Mutational analysis of an antibody Fv designed against ThiS

The surface that the antibody covers on the thiamine biosynthesis protein ThiS consists mostly of loops, with a short helix and a little strand. It combines a hydrophobic stretch of valine, isoleucine and proline with an exposed histidine and several charged side chains.

Target sequence: MTTITVNGEPHHSSTQPSVADLVEKILGVRIAPDGTLPDGTTLGIAVAVNSVVIPRADWGHEHLVDEDAVEIVSATQGG

Starting Fv: VH: EVQLQQSGAELVKPGASVKLSCTASGFTLTGYPIHWVKQRPEQGLEWIGRIDAKYGLTKYDPKFQGKATITADTSSNSAYLQLSSLTSEDTAVYYCSRMHYRKGEDYWGQGTLVTVSA VL: DIQMTQSPSSLSASLGGKVTITCKASQDILGLLAWYQHKPGKGPRLLIHYGSRLQPGIPSRFSGSGSGRDYSFSISNLEPEDIATYYCLQVYDPWTFGGGTKLEIK

Modelled complex:
């Protein structure tokens, strides 16, 4: 059982999720491991783990562990 | 020890194709995306694209779409870069790379020189 | 796609001196910027990741700073081994290198 926080709120998983897995669960949408949607567009969010932003290429390979602090924020174009 | 071993130098004619290899040791190819980078002496480094062998997913810089094809073979633990319709602009050293950015860990192959000459 | 503008394209400096190189991204890259050293016949060498974090074994005379779109890289107390070309790399999505800075020591 993995227990993390997402934007300050507790979150539990019976498996060790990747960042991509977490994003799918939180948003309720299916995505490619780099945040690409089925229509070929990309999600407008960024994900940080323990205050380090995770490159989109790495979302499927970054696995979350107990007590990780995850922040999901809007990543608007231009800033 | 993590290593990326690249295939040897290539001398090829304009209009031909070439396929470069990048073999991983010390890790399984499906554990990380593999990136390909072009280096020309006076133009610097350019990202070509990446392959995520775990998910069968590729992404390319628009400048290399139609020029480059990136594939992987998990049974040989290798990634490949194929370059088509070669011109003098394709003469370069080509690197493969793996990065675990959050840990600050990266690995680069030794580079493969491709020379396109009539 | 994210563009990276690196300045200057070349530098000449004295041993023991200091140089500063800048990179500007076309959008906020949230600190996902690395600095690389590249010497002929060798693969690129990671010096700094996440804008400012020095890699193990890299001397503290190398430094990086910046946030958002604007990043700087400096080398102080220049040594002959620092002759190389230096690149920034954004890794937010996908990868974009700066144009590079060729450093010569006179």
């Amino acid at each position: 059982m993995t227990t993390i926080t997402v934007n300050g709120e507790p979150h539990h998983s019976s498996t060790q999720p990747s960042v991509a897995d977490l994003v799918e669960k939180i948003l309720g949408v299916r995505i490619a491991p780099d945040g690409t949607l089925p229509d070929g567009t990309t999600l407008g969010i960024a994900v940080a783990v323990n205050s380090v932003v995770i490159p989109r290429a790495d979302w499927g390979h970054e696995h979350l562990v107990d007590e990780d602090a995850v922040e999901i924020v809007s990543a608007t174009q231009g800033g | 020890e993590v290593q990326l071993q690249q295939s040897g130098a290539e001398l090829v004619k304009p209009g031909a194709s070439v396929k470069l290899s990048c073999t991983a040791s010390g890790f399984t190819l499906t554990g990380y995306p593999i990136h390909w980078v072009k280096q020309r002496p006076e133009q610097g480094l350019e990202w070509i694209g990446r392959i995520d062998a775990k998910y069968g997913l590729t992404k390319y810089d628009p400048k290399f779409q139609g020029k480059a094809t990136i594939t992987a073979d998990t049974s040989s633990n290798s990634a490949y870069l194929q370059l088509s319709s070669l011109t003098s602009e394709d003469t370069a050293v080509y690197y493969c790379s793996r990065m675990h950015y959050r840990k600050g860990e990266d690995y680069w192959g030794q580079g493969t020189l491709v020379t396109v000459s009539a | 796609d994210i563009q990276m503008t690196q300045s200057p394209s070349s530098l000449s400096a004295s041993l023991g001196g200091k140089v500063t190189i800048t990179c500007k991204a076309s959008q906020d890259i949230l600190g996902l910027l690395a600095w690389y050293q590249h010497k002929p016949g060798k693969g690129p060498r990671l010096l700094i990741h996440y804008g400012s974090r020095l890699q193990p074994g890299i001397p503290s005379r190398f430094s990086g700073s910046g946030s958002g779109r604007d990043y700087s890289f400096s080398i102080s107390n220049l040594e002959p081994e620092d002759i190389a070309t230096y690149y920034c790399l954004q890794v937010y999505d996908p990868w974009t290198f700066g144009g590079g800075t060729k450093l010569e020591i006179k």

Binder residues carry the prefix H: for the heavy chain or L: for the light chain, and unprefixed residues belong to the target. Numbering runs sequentially along each chain. All structures and effects described here come from computation, and none has been measured experimentally.

At the outset, the heavy chain meets Pro33, Asp34, Gly60, His61 and Glu62, the light chain lies over Val53 and Arg56, and both reach Val52 and Pro55. Each trial is compared with the reference, meaning the best design up to that point.

1. Mutating L:leucine 32 to glutamine gives a design predicted to bind much more weakly. In the reference, this CDR-L1 leucine rests against Val53 and Pro55. The variant cannot be placed on the target with confidence, so its contacts are unknown, but a polar amide is plausibly a poor partner for these two nonpolar side chains. The leucine stays.

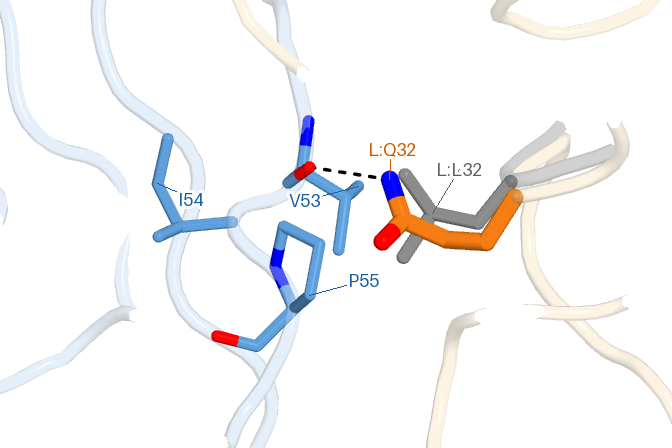
L:leucine 32 to glutamine near Val53, Ile54 and Pro55, with the old side chain in gray, the new one in orange and target residues in blue. Here and below, any dashes link polar atoms that lie close in one sampled model; a bond that most other predictions lack is treated as absent in the text.

2. With L:leucine 30 to phenylalanine, predicted binding is essentially unchanged. The leucine contacts Val53, and the larger ring reaches Ala46 as well. Elsewhere, L:Tyr92 gains a hydrogen bond to the Ile45 backbone and L:Asp93 a salt bridge to Arg56, while L:Val91 loses contact with Pro55. These changes bring no net advantage, and the starting design remains the reference.

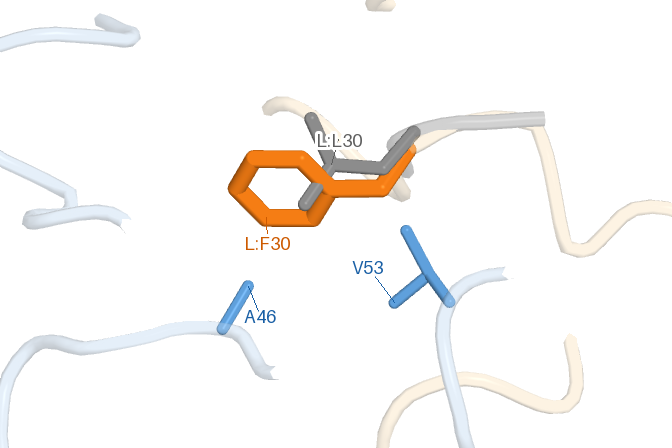
L:leucine 30 to phenylalanine, shown with Ala46 and Val53.

3. Together, H:histidine 100 to arginine and L:tyrosine 92 to aspartate yield an Fv predicted to bind more tightly. In CDR-H3, the histidine only grazes Glu62, whereas the arginine forms salt bridges with both Asp58 and Glu62. In CDR-L3, a backbone hydrogen bond to Arg56 gives way to a salt bridge with that residue. H:Leu57 also gains contact with Asp34, although L:Asp93 now lies near the same negative charge. Both new side chains complement the target's charges, but their contributions cannot be separated here. The double mutant becomes the reference.

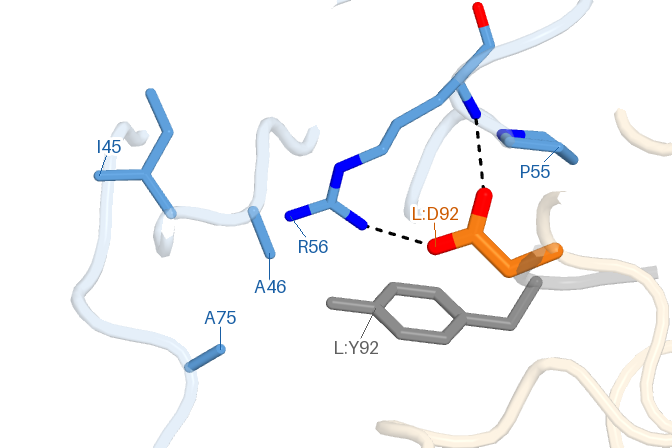
L:tyrosine 92 to aspartate, shown with Ile45, Ala46, Pro55, Arg56 and Ala75.

4. Changing H:aspartate 52 to tyrosine is predicted to weaken binding greatly. The CDR-H2 aspartate hydrogen-bonds to His61, while the tyrosine lies against Pro33, Gly60 and His61 without that bond. Its neighbours suffer too: H:Gly31 and H:Lys54 lose their contacts with His61, and H:Tyr55 its hydrogen bond to Gly60. New packing by H:Tyr32, H:Arg100 and L:Gln27 does not compensate. The bulky ring appears to disrupt a closely fitted polar site, and the aspartate is retained.

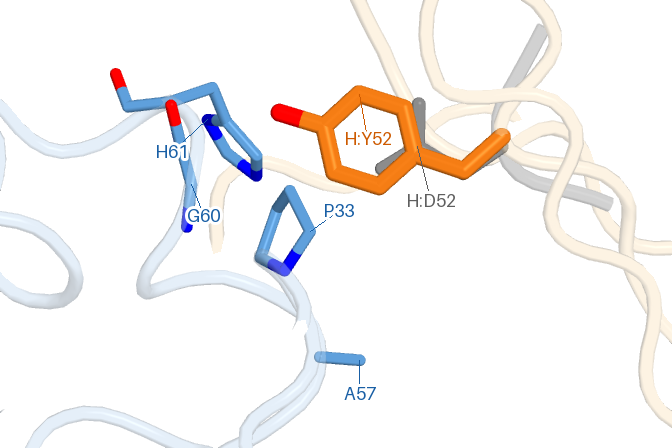
H:aspartate 52 to tyrosine, shown with Pro33, Ala57, Gly60 and His61.

5. The mutation H:glycine 31 to threonine leaves the design predicted to bind about as tightly as the reference. Both residues hydrogen-bond to His61 through their backbone, which probably explains why this CDR-H1 position accepts a side chain. The adjacent H:Tyr32 gains contact with His61, to no evident benefit, and the threonine is not carried forward.

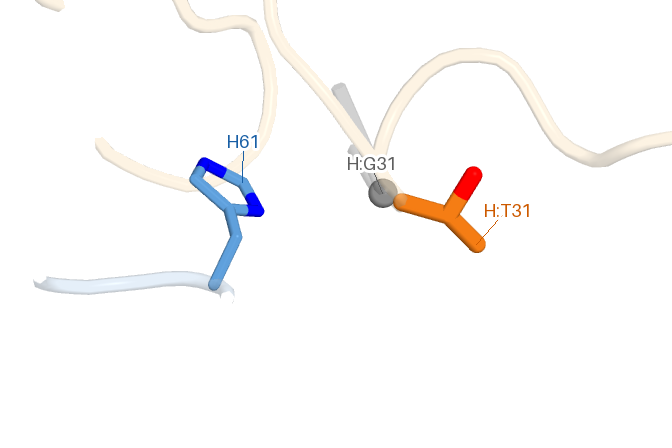
H:glycine 31 to threonine, shown with His61.

6. When H:tyrosine 55 is mutated to leucine, the Fv is predicted to bind far more weakly. The CDR-H2 tyrosine spans Pro33 and Gly60 and hydrogen-bonds to the Gly60 backbone. Leucine keeps only the contact with Pro33. Hydrophobic character alone thus seems insufficient where the aromatic ring and its hydroxyl can link two target loops. The reference stands.

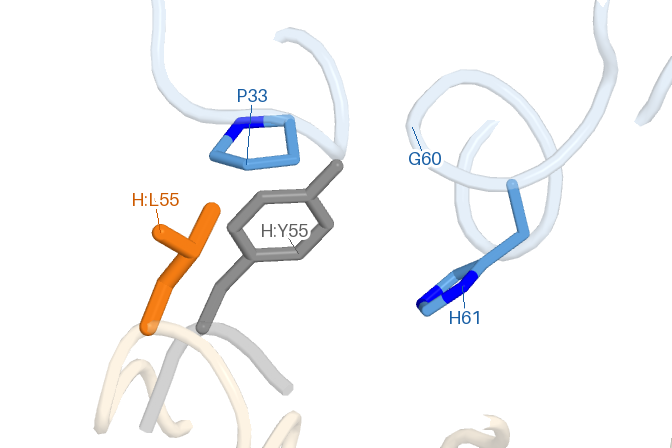
H:tyrosine 55 to leucine, shown with Pro33, Gly60 and His61.

7. L:leucine 30 to phenylalanine, now made in the reference from trial 3, is predicted to tighten binding. Here the leucine makes only marginal contact with Ala46 and Val53, whereas the ring packs against both and extends to Ala75. The contrast with trial 2 suggests that the two intervening mutations alter how CDR-L1 sits, leaving a nonpolar patch that the larger residue can cover. The phenylalanine joins the reference.

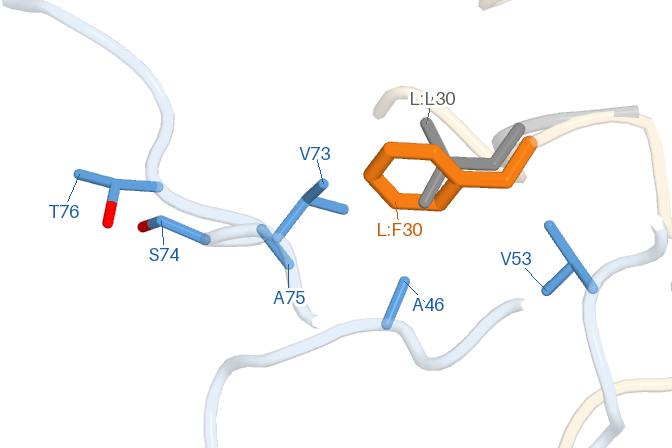
L:leucine 30 to phenylalanine, shown with Ala46, Val53, Val73, Ser74, Ala75 and Thr76.

8. Combining H:aspartate 52 to threonine with H:tyrosine 55 to valine gives much weaker predicted binding. The original residues supply hydrogen bonds to His61 and Gly60, along with packing around them, and the variant has no reliable modelled position on the target. Neither mutation can be blamed individually, although the result agrees with the sensitivity of both positions in trials 4 and 6. Neither is kept.

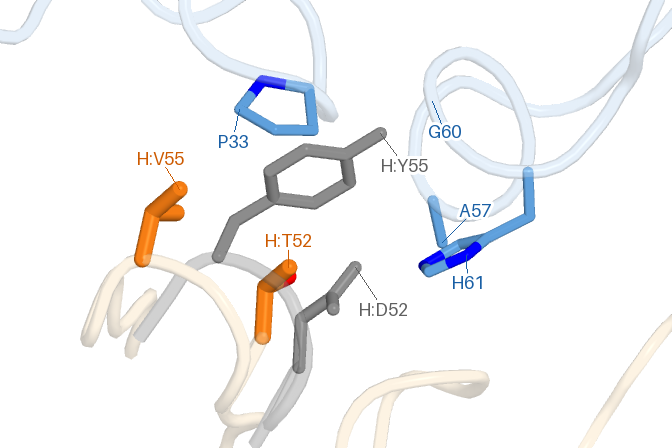
H:tyrosine 55 to valine and H:aspartate 52 to threonine, shown with Pro33, Ala57, Gly60 and His61.

9. A design carrying H:arginine 50 to proline is predicted to bind much more weakly. The arginine, at the base of CDR-H2, forms a salt bridge with Asp34, and the proline makes no stable contact with the target. H:Pro33 also loses Ala57, while L:Tyr50 gains packing on Val53. The missing charge pair is a likely cause, though proline may distort the backbone as well. The arginine remains.

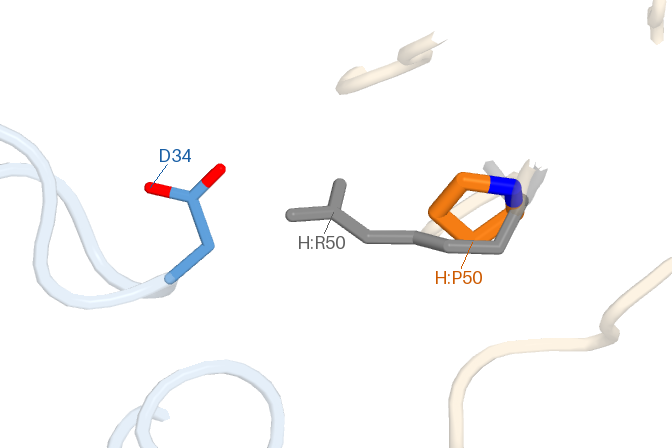
H:arginine 50 to proline, shown with Asp34.

10. After mutation of H:methionine 99 to leucine, the Fv is predicted to bind more tightly. Both side chains merely brush Asp58, so direct contacts do not explain the gain. H:Arg102 newly packs against Val49, which may mean that the branched, less flexible leucine helps to position CDR-H3. This design becomes the reference.

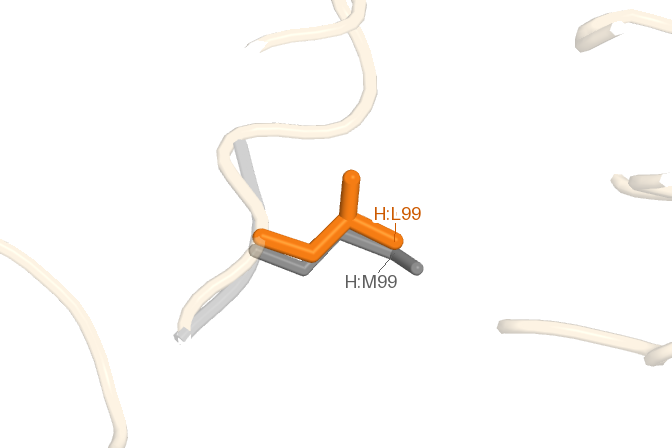
H:methionine 99 to leucine, with no target residue near enough to be drawn.

11. The pair H:tyrosine 55 to arginine and L:phenylalanine 30 to leucine is predicted to weaken binding sharply. Like leucine in trial 6, the arginine retains Pro33 but loses Gly60, while L:Leu30 keeps Val53 and gives up Ala46 and Ala75. H:Tyr32, which in the reference packs against Asp58 and His61 and hydrogen-bonds to Glu62, loses these contacts. Gains at H:Pro33, H:Tyr101 and L:Asp93 do not offset the losses. Both mutations plausibly contribute, and both are discarded.

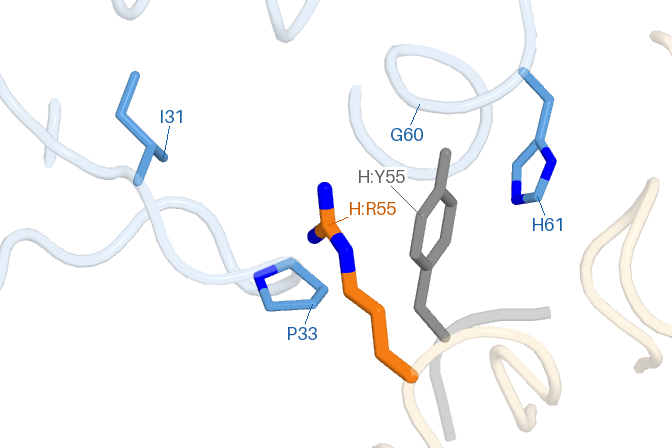
H:tyrosine 55 to arginine, shown with Ile31, Pro33, Gly60 and His61.

12. Mutating L:phenylalanine 30 to glycine produces an Fv predicted to bind far more weakly. Packing against Ala46, Val53 and Ala75 shrinks to a faint contact with Val53. H:Tyr32 again loses its contacts, while H:Pro33, H:Arg50 and H:Lys59 find new ones, suggesting that the whole Fv shifts without the ring. The phenylalanine is kept.

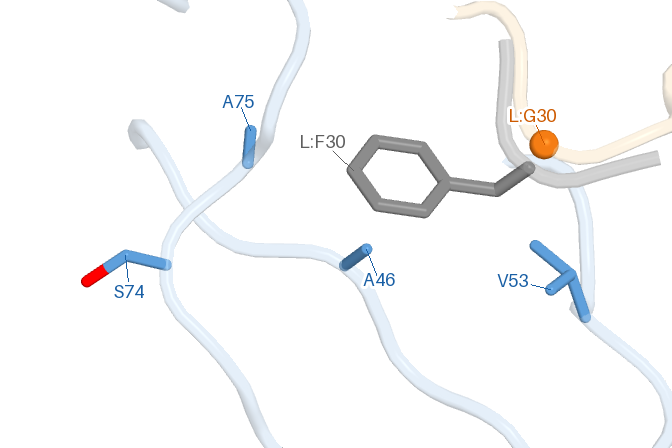
L:phenylalanine 30 to glycine, shown with Ala46, Val53, Ser74 and Ala75.

13. With H:glycine 31 to isoleucine and H:tyrosine 101 to valine, the design is predicted to bind more weakly. The isoleucine preserves the backbone hydrogen bond to His61, and the valine, in CDR-H3, still meets Pro55. The only loss is the packing of L:Asp92 against Arg56, so the contacts explain little. Valine may cover Pro55 less fully than a ring does, but neither mutation is tested alone. The reference is unchanged.

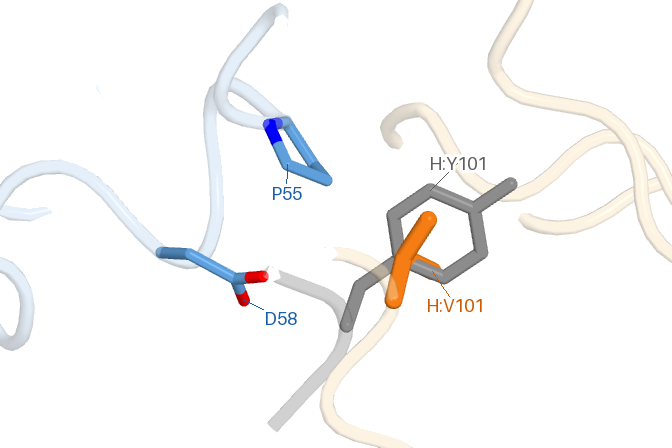
H:tyrosine 101 to valine, shown with Pro55 and Asp58.

14. Weaker binding is predicted for H:leucine 57 to asparagine. The CDR-H2 leucine lies against Pro33 and Asp34, whereas the asparagine scarcely reaches Asp34, and H:Pro33 loses contact with Ala57. Despite the nearby carboxylate, this position seems better served by nonpolar packing than by an amide, and the leucine is retained.

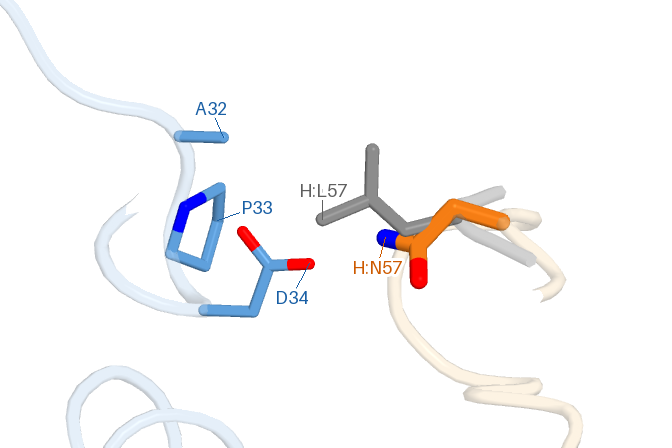
H:leucine 57 to asparagine, shown with Ala32, Pro33 and Asp34.

15. The variant with H:arginine 100 to serine is predicted to bind much more weakly. The arginine's salt bridge to Glu62 disappears, and the short serine holds no lasting contact with the target. H:Tyr32 loses Asp58, His61 and Glu62, while H:Pro33 gains His61. This single mutation supports the value of a long, positive side chain here, though it does not apportion the gain in trial 3. The arginine stays.

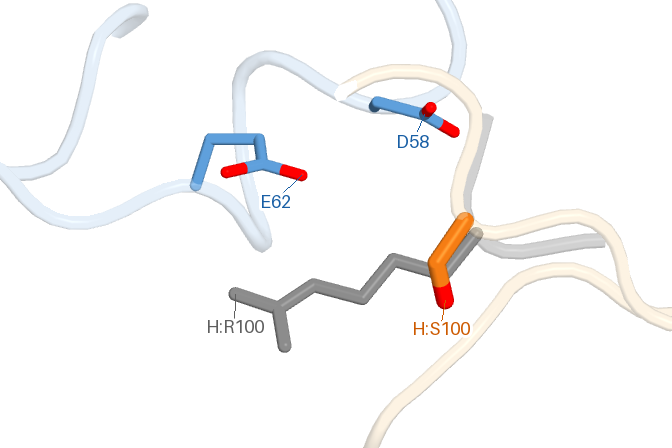
H:arginine 100 to serine, shown with Asp58 and Glu62.

The best design overall is the reference from trial 10, which carries H:Leu99, H:Arg100, L:Phe30 and L:Asp92. Its interface is modelled with confidence, and it is predicted to bind much more tightly than the starting Fv.

Final Fv: VH: EVQLQQSGAELVKPGASVKLSCTASGFTLTGYPIHWVKQRPEQGLEWIGRIDAKYGLTKYDPKFQGKATITADTSSNSAYLQLSSLTSEDTAVYYCSRLRYRKGEDYWGQGTLVTVSA VL: DIQMTQSPSSLSASLGGKVTITCKASQDIFGLLAWYQHKPGKGPRLLIHYGSRLQPGIPSRFSGSGSGRDYSFSISNLEPEDIATYYCLQVDDPWTFGGGTKLEIK

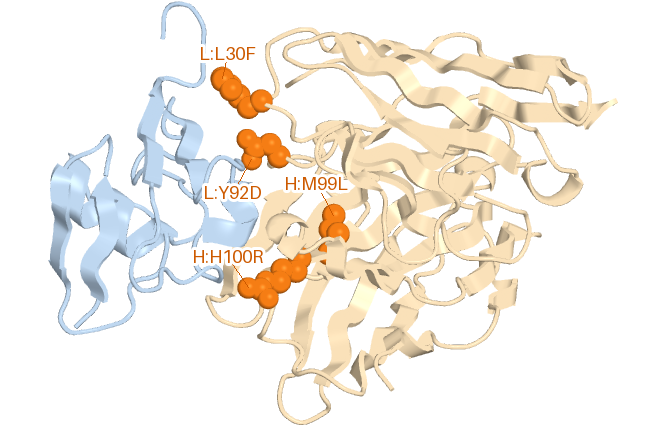
The final complex, with the target in pale blue, the binder in pale orange and side chains that differ from the start as orange spheres.

Against ThiS, the predictions favor nonpolar cover for the hydrophobic surface: a large ring at L:30 over Ala46, Val53 and Ala75, and leucine at L:32 against Val53 and Pro55. Around Gly60 and His61 they favor specific hydrogen bonds, from aspartate at H:52 and tyrosine at H:55, with leucine at H:57 packing against Pro33 and Asp34. They also favor complementary charges, with arginine at H:50 for Asp34 and at H:100 for Glu62. Aspartate at L:92 pairs with Arg56, although its benefit is never isolated, and leucine is preferred to methionine at H:99, apparently for indirect reasons.

The same predictions argue against amides at L:32 and H:57, smaller residues at L:30, a bulky ring at H:52, loss of the tyrosine at H:55, and removal of the arginine at H:50 or H:100. Position H:31, which bonds through its backbone, tolerates threonine but gains nothing from it.